The target is a GFA family protein from Pseudomonadota.

Target sequence: MPNENGGSGGCLCGGVHYRVDGRLADVGACHCGQCRKTTGHYFAATSCDRSALTFEADETLAWYQSSAGARRGFCSRCGASLFWERNDSGKIDILAGTLDQPTGLKMTNHIYVDDKGDYYDITDGLPQYGQYR

Starting minibinder: GPPGNYSREDFERILERMQELAREMDIQIGPELNQFQNDMDETDDPEEQQRIIRAALRSLEDLEREYEERLREAQQ

Predicted structure:
């Protein structure tokens, strides 16, 4: 069941600190090459309406346009990967590891497992998709 | 009301074409494709479905334009 109440989180150094006032989706894991390169592993993220996300600190928030249609948010000071956002979608993905615990969230699936790093196995029994769902 | 212009089959073809172009250009757009699919799966509202399909079509048109630009540059 998705988290209907939201939460807060941020990067390691405190330069980015956010709050979500609203629903957070179940966590999905993306193993694609971009996700691997930007996080150093795979991208495990919840999602919310962009209008539900506000910043209590954003002085070190930076963005990289990782494709023509999407950008990735990170802390320019400590390097924490935080967000993925499709241009003009009205939604934003948030790396679940940046949320303050307890999150009330569960991982529910894996996508792009065809591109998964070769140094681990997925053993959680969750649905796996070779590419997108 | 009148039906929308696009079917679910049209949507699937748009996403497949986007993936084909991305492969041809050696770029990864997996998260974008997945979000379009999730958005379609989360609604039964025909008007919202048409908005999602039109957004995917605009993304496809952007990719086609980028592909054409790369072809022109390779010819010069």
């Amino acid at each position: 069941m998705p988290n209907e109440n939201g939460g807060s989180g941020g990067c390691l150094c405190g330069g980015v600190h956010y709050r979500v006032d609203g629903r957070l989706a179940d966590v999905g894991a993306c193993h694609c090459g971009q996700c691997r390169k930007t996080t150093g592993h795979y991208f495990a993220a919840t999602s919310c309406d962009r209008s539900a996300l506000t910043f209590e600190a954003d002085e070190t928030l930076a963005w990289y346009q990782s494709s023509a249609g999407a950008r990735r948010g990170f802390c320019s000071r400590c390097g924490a990967s935080l967000f993925w956002e499709r241009n003009d979608s009205g939604k934003i993905d948030i790396l679940a590891g940046t949320l303050d615990q307890p999150t009330g969230l569960k991982m529910t699936n894996h996508i792009y497992v065809d591109d998964k790093g070769d140094y681990y196995d997925i053993t959680d029994g969750l649905p796996q998709y070779g590419q997108y769902r | 009301g009148p039906p929308g212009n696009y079917s679910r089959e049209d949507f699937e073809r748009i996403l497949e074409r986007m993936q084909e172009l991305a492969r041809e250009m050696d770029i990864q757009i997996g998260p974008e494709l997945n979000q379009f699919q999730n958005d379609m799966d989360e609604t039964d509202d025909p008007e919202e479905q048409q908005r999602i399909i039109r957004a995917a079509l605009r993304s496809l048109e952007d990719l086609e334009r980028e592909y054409e630009e790369r072809l022109r540059e390779a010819q010069q």

All structures and effects on binding described here are computed, reflecting a prediction model's assessment of the interface rather than any measurement.

The first variant, Leu15→His/Glu66→Asp, is a poorer predicted binder than the starting design, which remains the current lead. Binder Leu15, in helix 1, rests against target Tyr132, while Glu66 in helix 3 only grazes target Ala68. A polar histidine may suit the aromatic ring less well, but the variant cannot be placed reliably on the target.

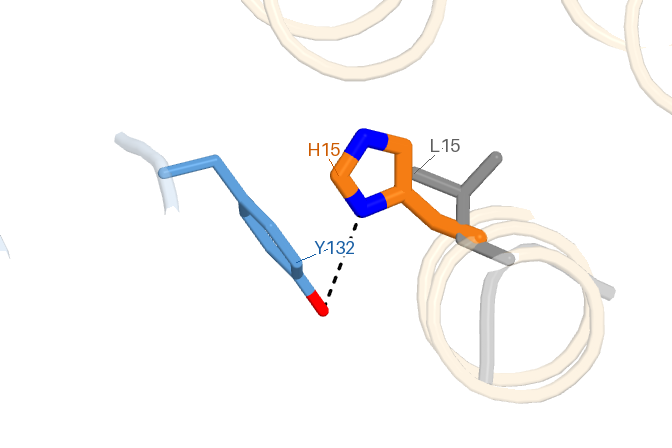
Leu15→His beside target Tyr132, with the old side chain gray, the new one orange and the target blue. Here and below, any dashes link polar atoms that lie close in one sampled model; the text counts only contacts that most of the models share.

Leu15→Ala/Glu42→Ser lowers predicted affinity. Alanine shortens the side chain facing target Tyr132, and serine removes the charge that pairs binder helix 2 with target Lys91. Either loss could matter, and no dependable model of the complex emerges.

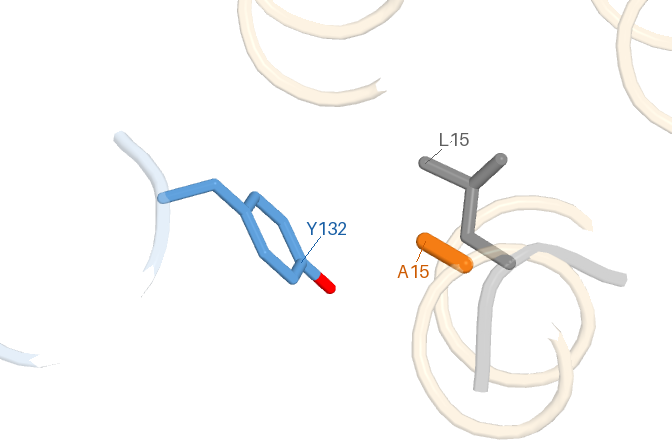
Leu15→Ala next to target Tyr132.

With Phe36→Leu/Asp41→Ala, predicted binding is weaker. In the current lead, Phe36 lies against target Arg86 and Asp41 forms a salt bridge with target Arg133. The new geometry is uncertain, but aromatic rings and carboxylates are good partners for arginine, and this variant gives them up.

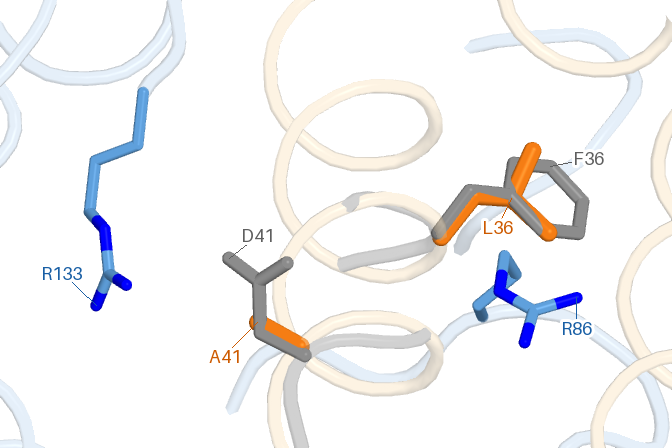
Phe36→Leu/Asp41→Ala overlaid on the lead's pose, with target Arg86 and Arg133.

Arg23→Lys/Asn34→Leu/Asn38→Asp gives a poorer predicted binder, with no clear placement. Binder Arg23 hardly reaches the target, whereas Asn34 touches target Ile111 and hydrogen-bonds to the backbone of Arg133, a residue that binder Asn38 also bonds to. Leucine's side chain cannot hydrogen-bond, which may contribute.

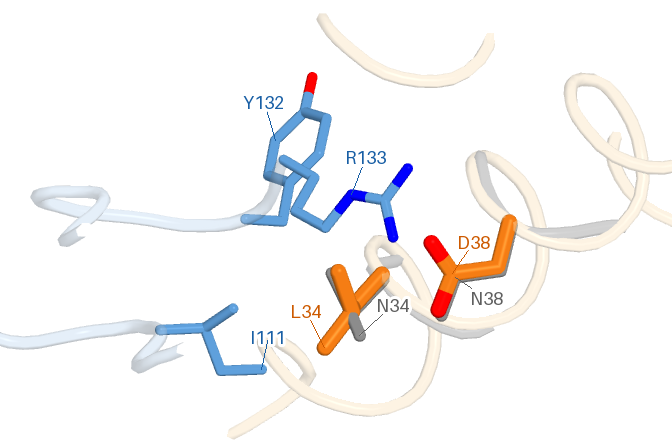
Asn34→Leu/Asn38→Asp overlaid on the lead's pose, near target Ile111, Tyr132 and Arg133.

Predicted affinity decreases with Glu32→Arg/Asn38→Ala. Binder Glu32 hydrogen-bonds to target Ser67 and sits against Ala70, Trp84 and Arg86. An arginine here might repel target Arg86, and alanine forfeits the bond to target Arg133, although the variant's own contacts are unresolved.

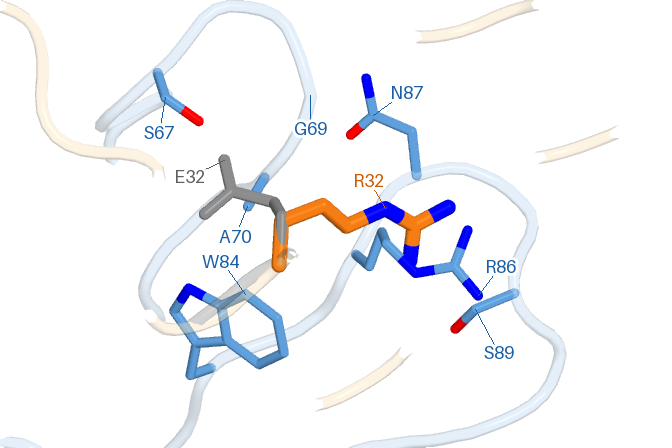
Glu32→Arg overlaid on the lead's pose, near target Ser67, Trp84 and Arg86.

Gln28→Asp/Asp39→Arg/Met40→Leu weakens predicted binding and yields no trustworthy complex. The binder's loop residue Gln28 bonds to the backbone of target Gly33 and Gln34, while Met40 has no lasting contact. Binder Asp39 forms salt bridges with target Arg86 and Lys91, so reversing its charge is a plausible cost.

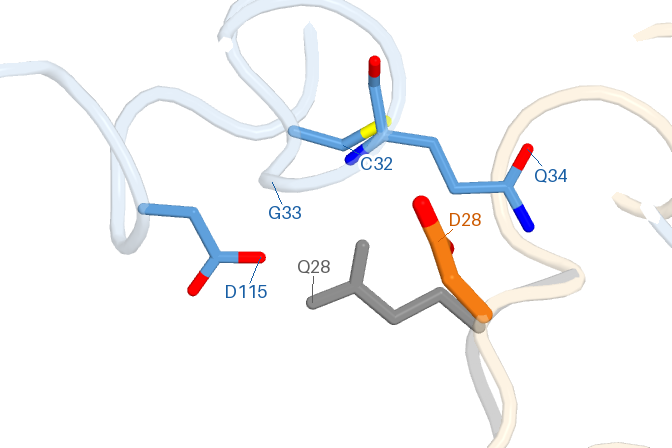
Gln28→Asp overlaid on the lead's pose, near target Cys32, Gly33, Gln34 and Asp115.

Gln28→Asn/Pro31→Leu/Gln35→Ser is a much better predicted binder. Where Pro31 in helix 2 touches target Cys32 and Trp84, leucine reaches Cys30, Cys35, Phe43 and Trp84. Binder Asn28 keeps a backbone hydrogen bond to target Gln34 and adds a bond to Asp115, while Ser35 preserves the contacts with target Trp84 and Arg86. Fuller coverage of a hydrophobic patch by leucine is an attractive explanation, though no mutation is tested alone. All three pass into the new lead.

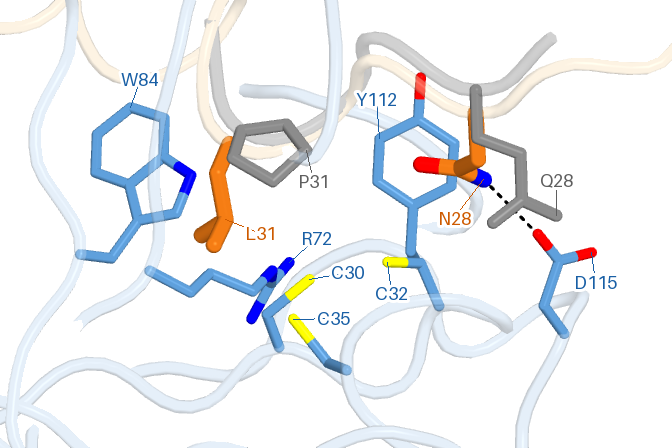
Gln28→Asn/Pro31→Leu among target Cys30, Cys32, Cys35, Trp84 and Asp115.

With Gly30→Phe/Asp39→Asn, predicted affinity decreases sharply. Binder Gly30 skims target Ile111, Tyr112 and Tyr132, where a phenyl ring may not fit, and asparagine lacks the charge that attracts target Arg86 and Lys91. Without a reliable structure, these explanations remain tentative.

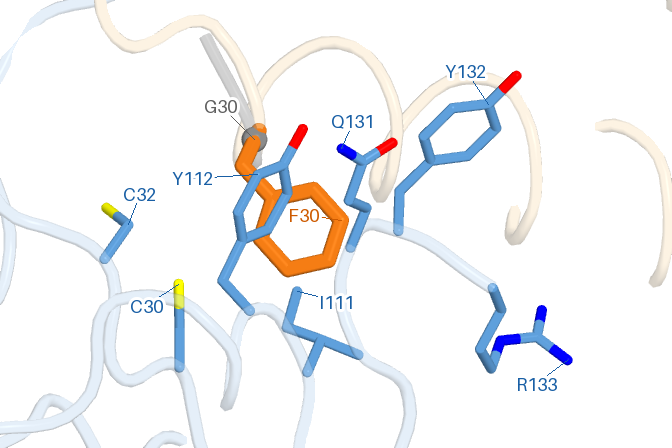
Gly30→Phe overlaid on the lead's pose, near target Ile111, Tyr112 and Tyr132.

Glu32→Trp/Asp41→Glu is a poorer predicted binder. Tryptophan spreads over target Ser67, Ala68, Gly69, Trp84 and Arg86 but loses glutamate's hydrogen bonds to Ser67 and the nearby backbone. Because binder Glu41 retains the salt bridge to target Arg133, position 32 seems the likelier cause.

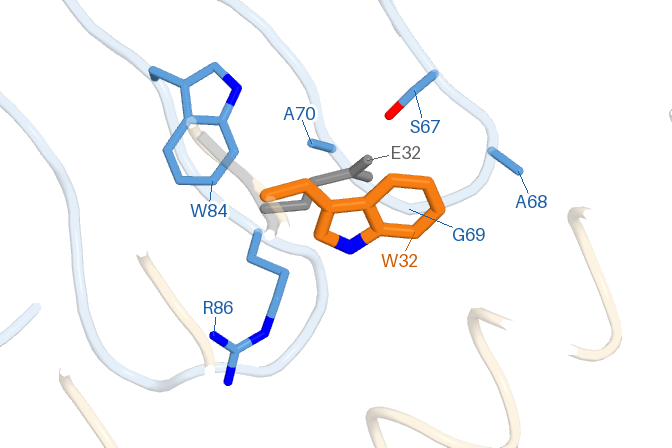
Glu32→Trp against target Ser67 to Ala70, Trp84 and Arg86.

Glu12→Asp/Asn34→Gln increases predicted affinity. In the current lead, Asn34 touches only target Ile111. The longer glutamine also reaches Tyr132 and Arg133 and bonds to the Arg133 backbone, whereas binder Asp12 merely brushes Tyr132. Elsewhere, binder Gln37 gains a bond to the same backbone, Asp41 loses its salt bridge, and Asn28 trades target Asp115 for the backbone of target Gln34. The added reach at position 34 probably helps, and both mutations are carried forward.

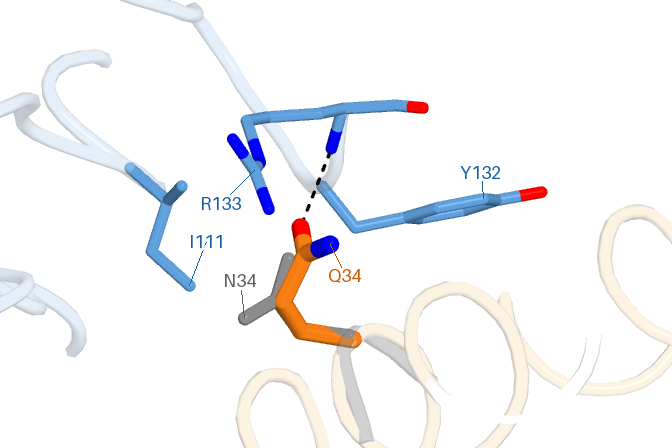
Asn34→Gln beside target Ile111, Tyr132 and Arg133.

Predicted binding is much weaker for Leu15→Ala/Asn28→Arg/Glu42→Asp, which finds no convincing position on the target. Binder Asn28 fits closely along target Cys32, Gly33 and Gln34, where arginine may be too bulky. The other mutations shorten the side chains that reach target Tyr132 and Lys91.

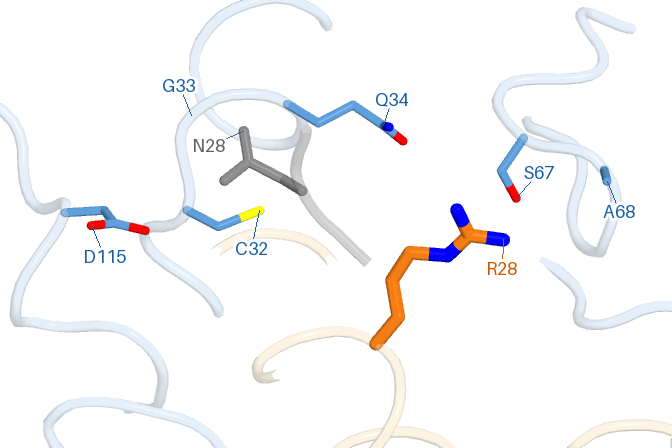
Asn28→Arg overlaid on the lead's pose, near target Cys32, Gly33 and Gln34.

Leu15→Glu/Phe36→Met/Asn38→Gly makes a far poorer predicted binder. Methionine still meets target Arg86, but Glu15 loses target Tyr132, and neighbouring binder Gln19 loses its hydrogen bond to target Tyr112. This suggests a loosened helix 1. Glycine gives up little direct contact but may destabilize helix 2.

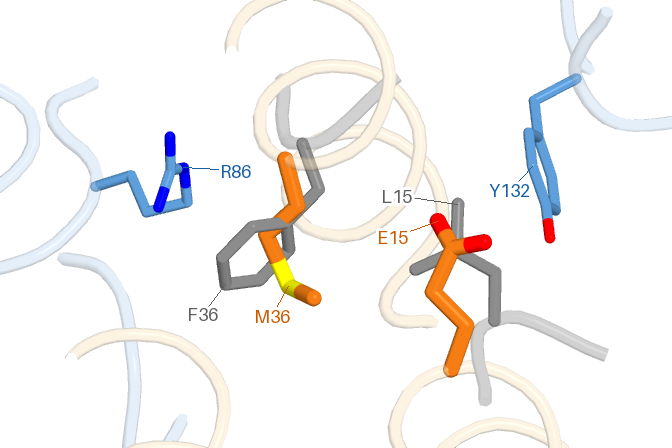
Leu15→Glu/Phe36→Met with target Tyr132 and Arg86.

For Gln19→Asn/Glu32→Leu/Asp39→Ser, predicted affinity falls steeply. The binder adopts a different pose, with Leu32 against target Ile111, Tyr112, Tyr129 and Gly130. Asn19 no longer bonds to target Tyr112 and Gln131, and Ser39 makes no salt bridges, suggesting that the original polar side chains help set the orientation.

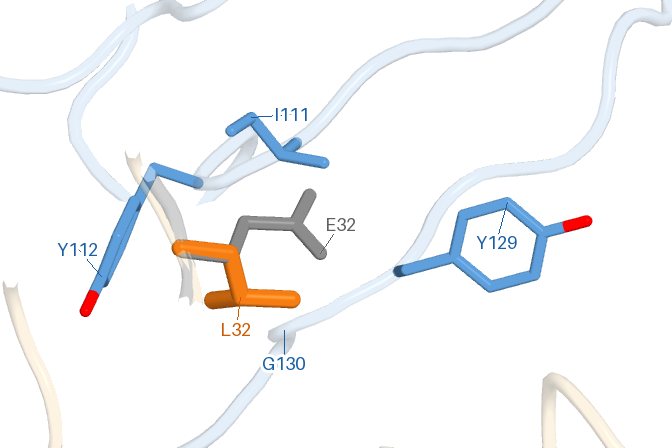
Glu32→Leu with target Ile111, Tyr112, Tyr129 and Gly130, the earlier binder overlaid on the new pose.

Leu33→Lys/Phe36→Tyr/Glu42→Lys greatly weakens predicted binding. Lys33 keeps leucine's contact with target Tyr132 and adds a hydrogen bond, and Tyr36 stays on target Arg86. However, Lys42 puts a positive charge beside target Lys91 in place of a salt bridge, and binder Leu15 and Gln19 slip off Tyr132. Repulsion and lost packing may outweigh the new bond.

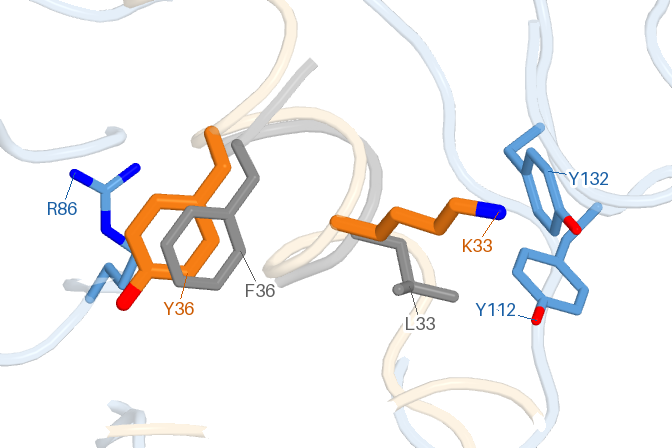
Leu33→Lys/Phe36→Tyr near target Arg86, Tyr112 and Tyr132.

Glu24→Ala/Glu73→Arg leaves predicted affinity essentially unchanged. These positions, in binder helices 1 and 3, make no persistent contact with the target before or after mutation, which probably explains their tolerance. The current lead is retained.

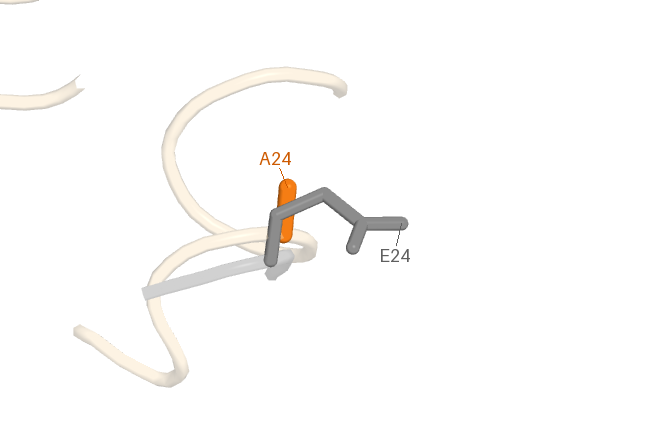
Glu24→Ala, with no target residue near enough to draw.

Leu15→Tyr/Glu32→Val/Asp39→Glu is a much poorer predicted binder. Tyr15 scarcely meets target Tyr132, and Val32 touches target Trp84 and Arg86 without bonding to Ser67. Glu39 pairs with target Arg86 but no longer with Lys91, so even a mutation that conserves charge may upset the geometry.

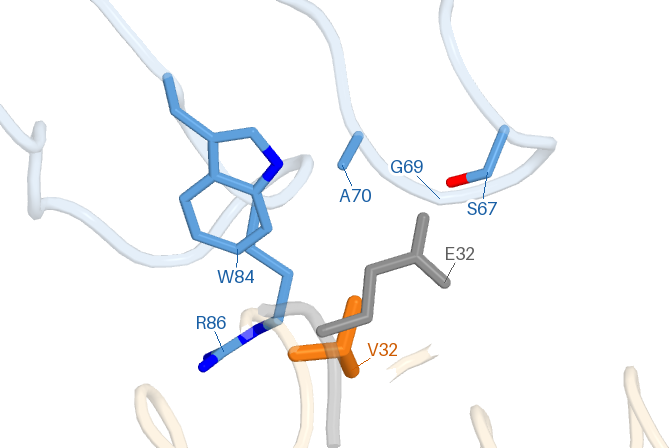
Glu32→Val near target Ser67, Trp84 and Arg86.

With Glu32→Trp/Asn38→Glu, predicted binding is far weaker. Tryptophan again lies against target Ser67 without hydrogen-bonding to it, and Glu38 loses a marginal contact with target Arg133. Binder Gln34 also parts from target Tyr132, so the cost may extend beyond the mutated sites.

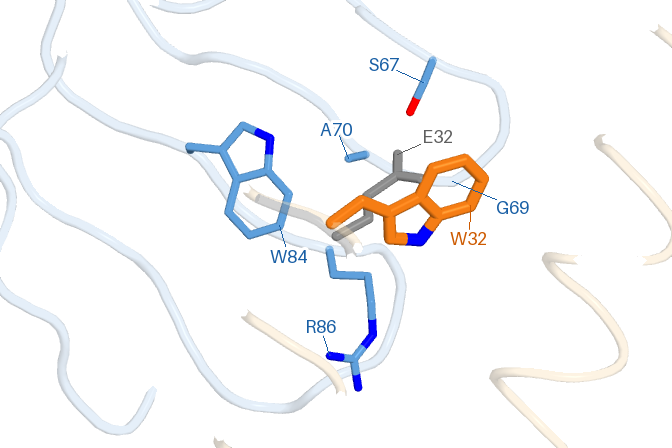
Glu32→Trp beside target Ser67, Gly69, Ala70, Trp84 and Arg86.

Leu31→Ile/Leu33→Glu/Asp39→Glu greatly decreases predicted affinity. Isoleucine, branched nearer the backbone, keeps target Cys35, Phe43 and Trp84 but misses Cys30. Glu33 gains a hydrogen bond to target Tyr112 while bringing charge against Tyr132, and Glu39 again misses target Lys91. Any of these changes could contribute.

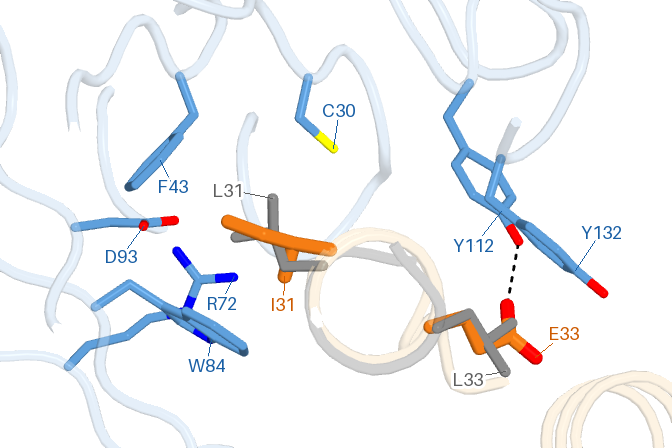
Leu31→Ile/Leu33→Glu among target Cys30, Phe43, Trp84, Tyr112 and Tyr132.

Glu32→Phe/Ser35→Val/Phe36→Trp is a far poorer predicted binder, with no well-defined complex. The mutations remove the side-chain groups that hydrogen-bond to target Ser67 and Arg86 and add bulk near Trp84 and Arg86. This partly polar surface seems ill suited to so much hydrocarbon.

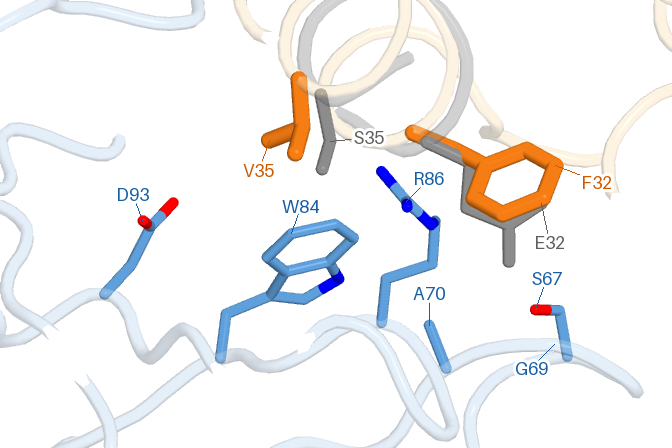
Glu32→Phe/Ser35→Val overlaid on the lead's pose, near target Ser67, Trp84 and Arg86.

The best design overall carries Glu12→Asp/Gln28→Asn/Pro31→Leu/Asn34→Gln/Gln35→Ser. It is a much better predicted binder than the starting design, and its interface is modelled with confidence.

Final sequence: GPPGNYSREDFDRILERMQELAREMDINIGLELQSFQNDMDETDDPEEQQRIIRAALRSLEDLEREYEERLREAQQ

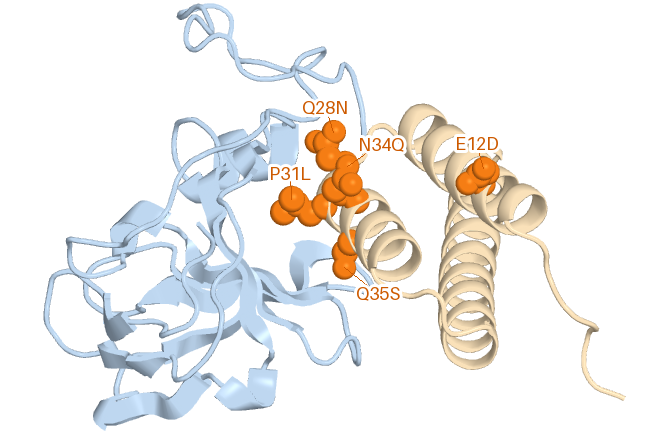
The final complex, with the target pale blue, the binder pale orange and the mutated side chains as orange spheres.

For this target, the predictions favor an interface built on binder helix 2, with a hydrophobic anchor surrounded by well-matched polar groups. Leu31 covers target Cys30, Cys35, Phe43 and Trp84. Binder Gln34 reaches target Ile111, Tyr132 and Arg133, while Leu15 and Leu33 give Tyr132 nonpolar partners. Hydrogen bonds link binder Gln19 to target Tyr112 and Gln131, Asn28 to the target backbone at Gly33 and Gln34, Glu32 to target Ser67, and Ser35 to target Arg86. Acidic side chains complete the fit, with Asp39 bridging target Arg86 and Lys91 and Glu42 pairing with Lys91.

The predictions disfavor hydrophobic or basic residues at binder position 32, a longer or non-acidic side chain at 39, positive charge at 42, added bulk at 28 or 30, and the replacements tried for Leu15 and Phe36. Because every variant combines mutations, each of these preferences is an inference from patterns of contacts and outcomes.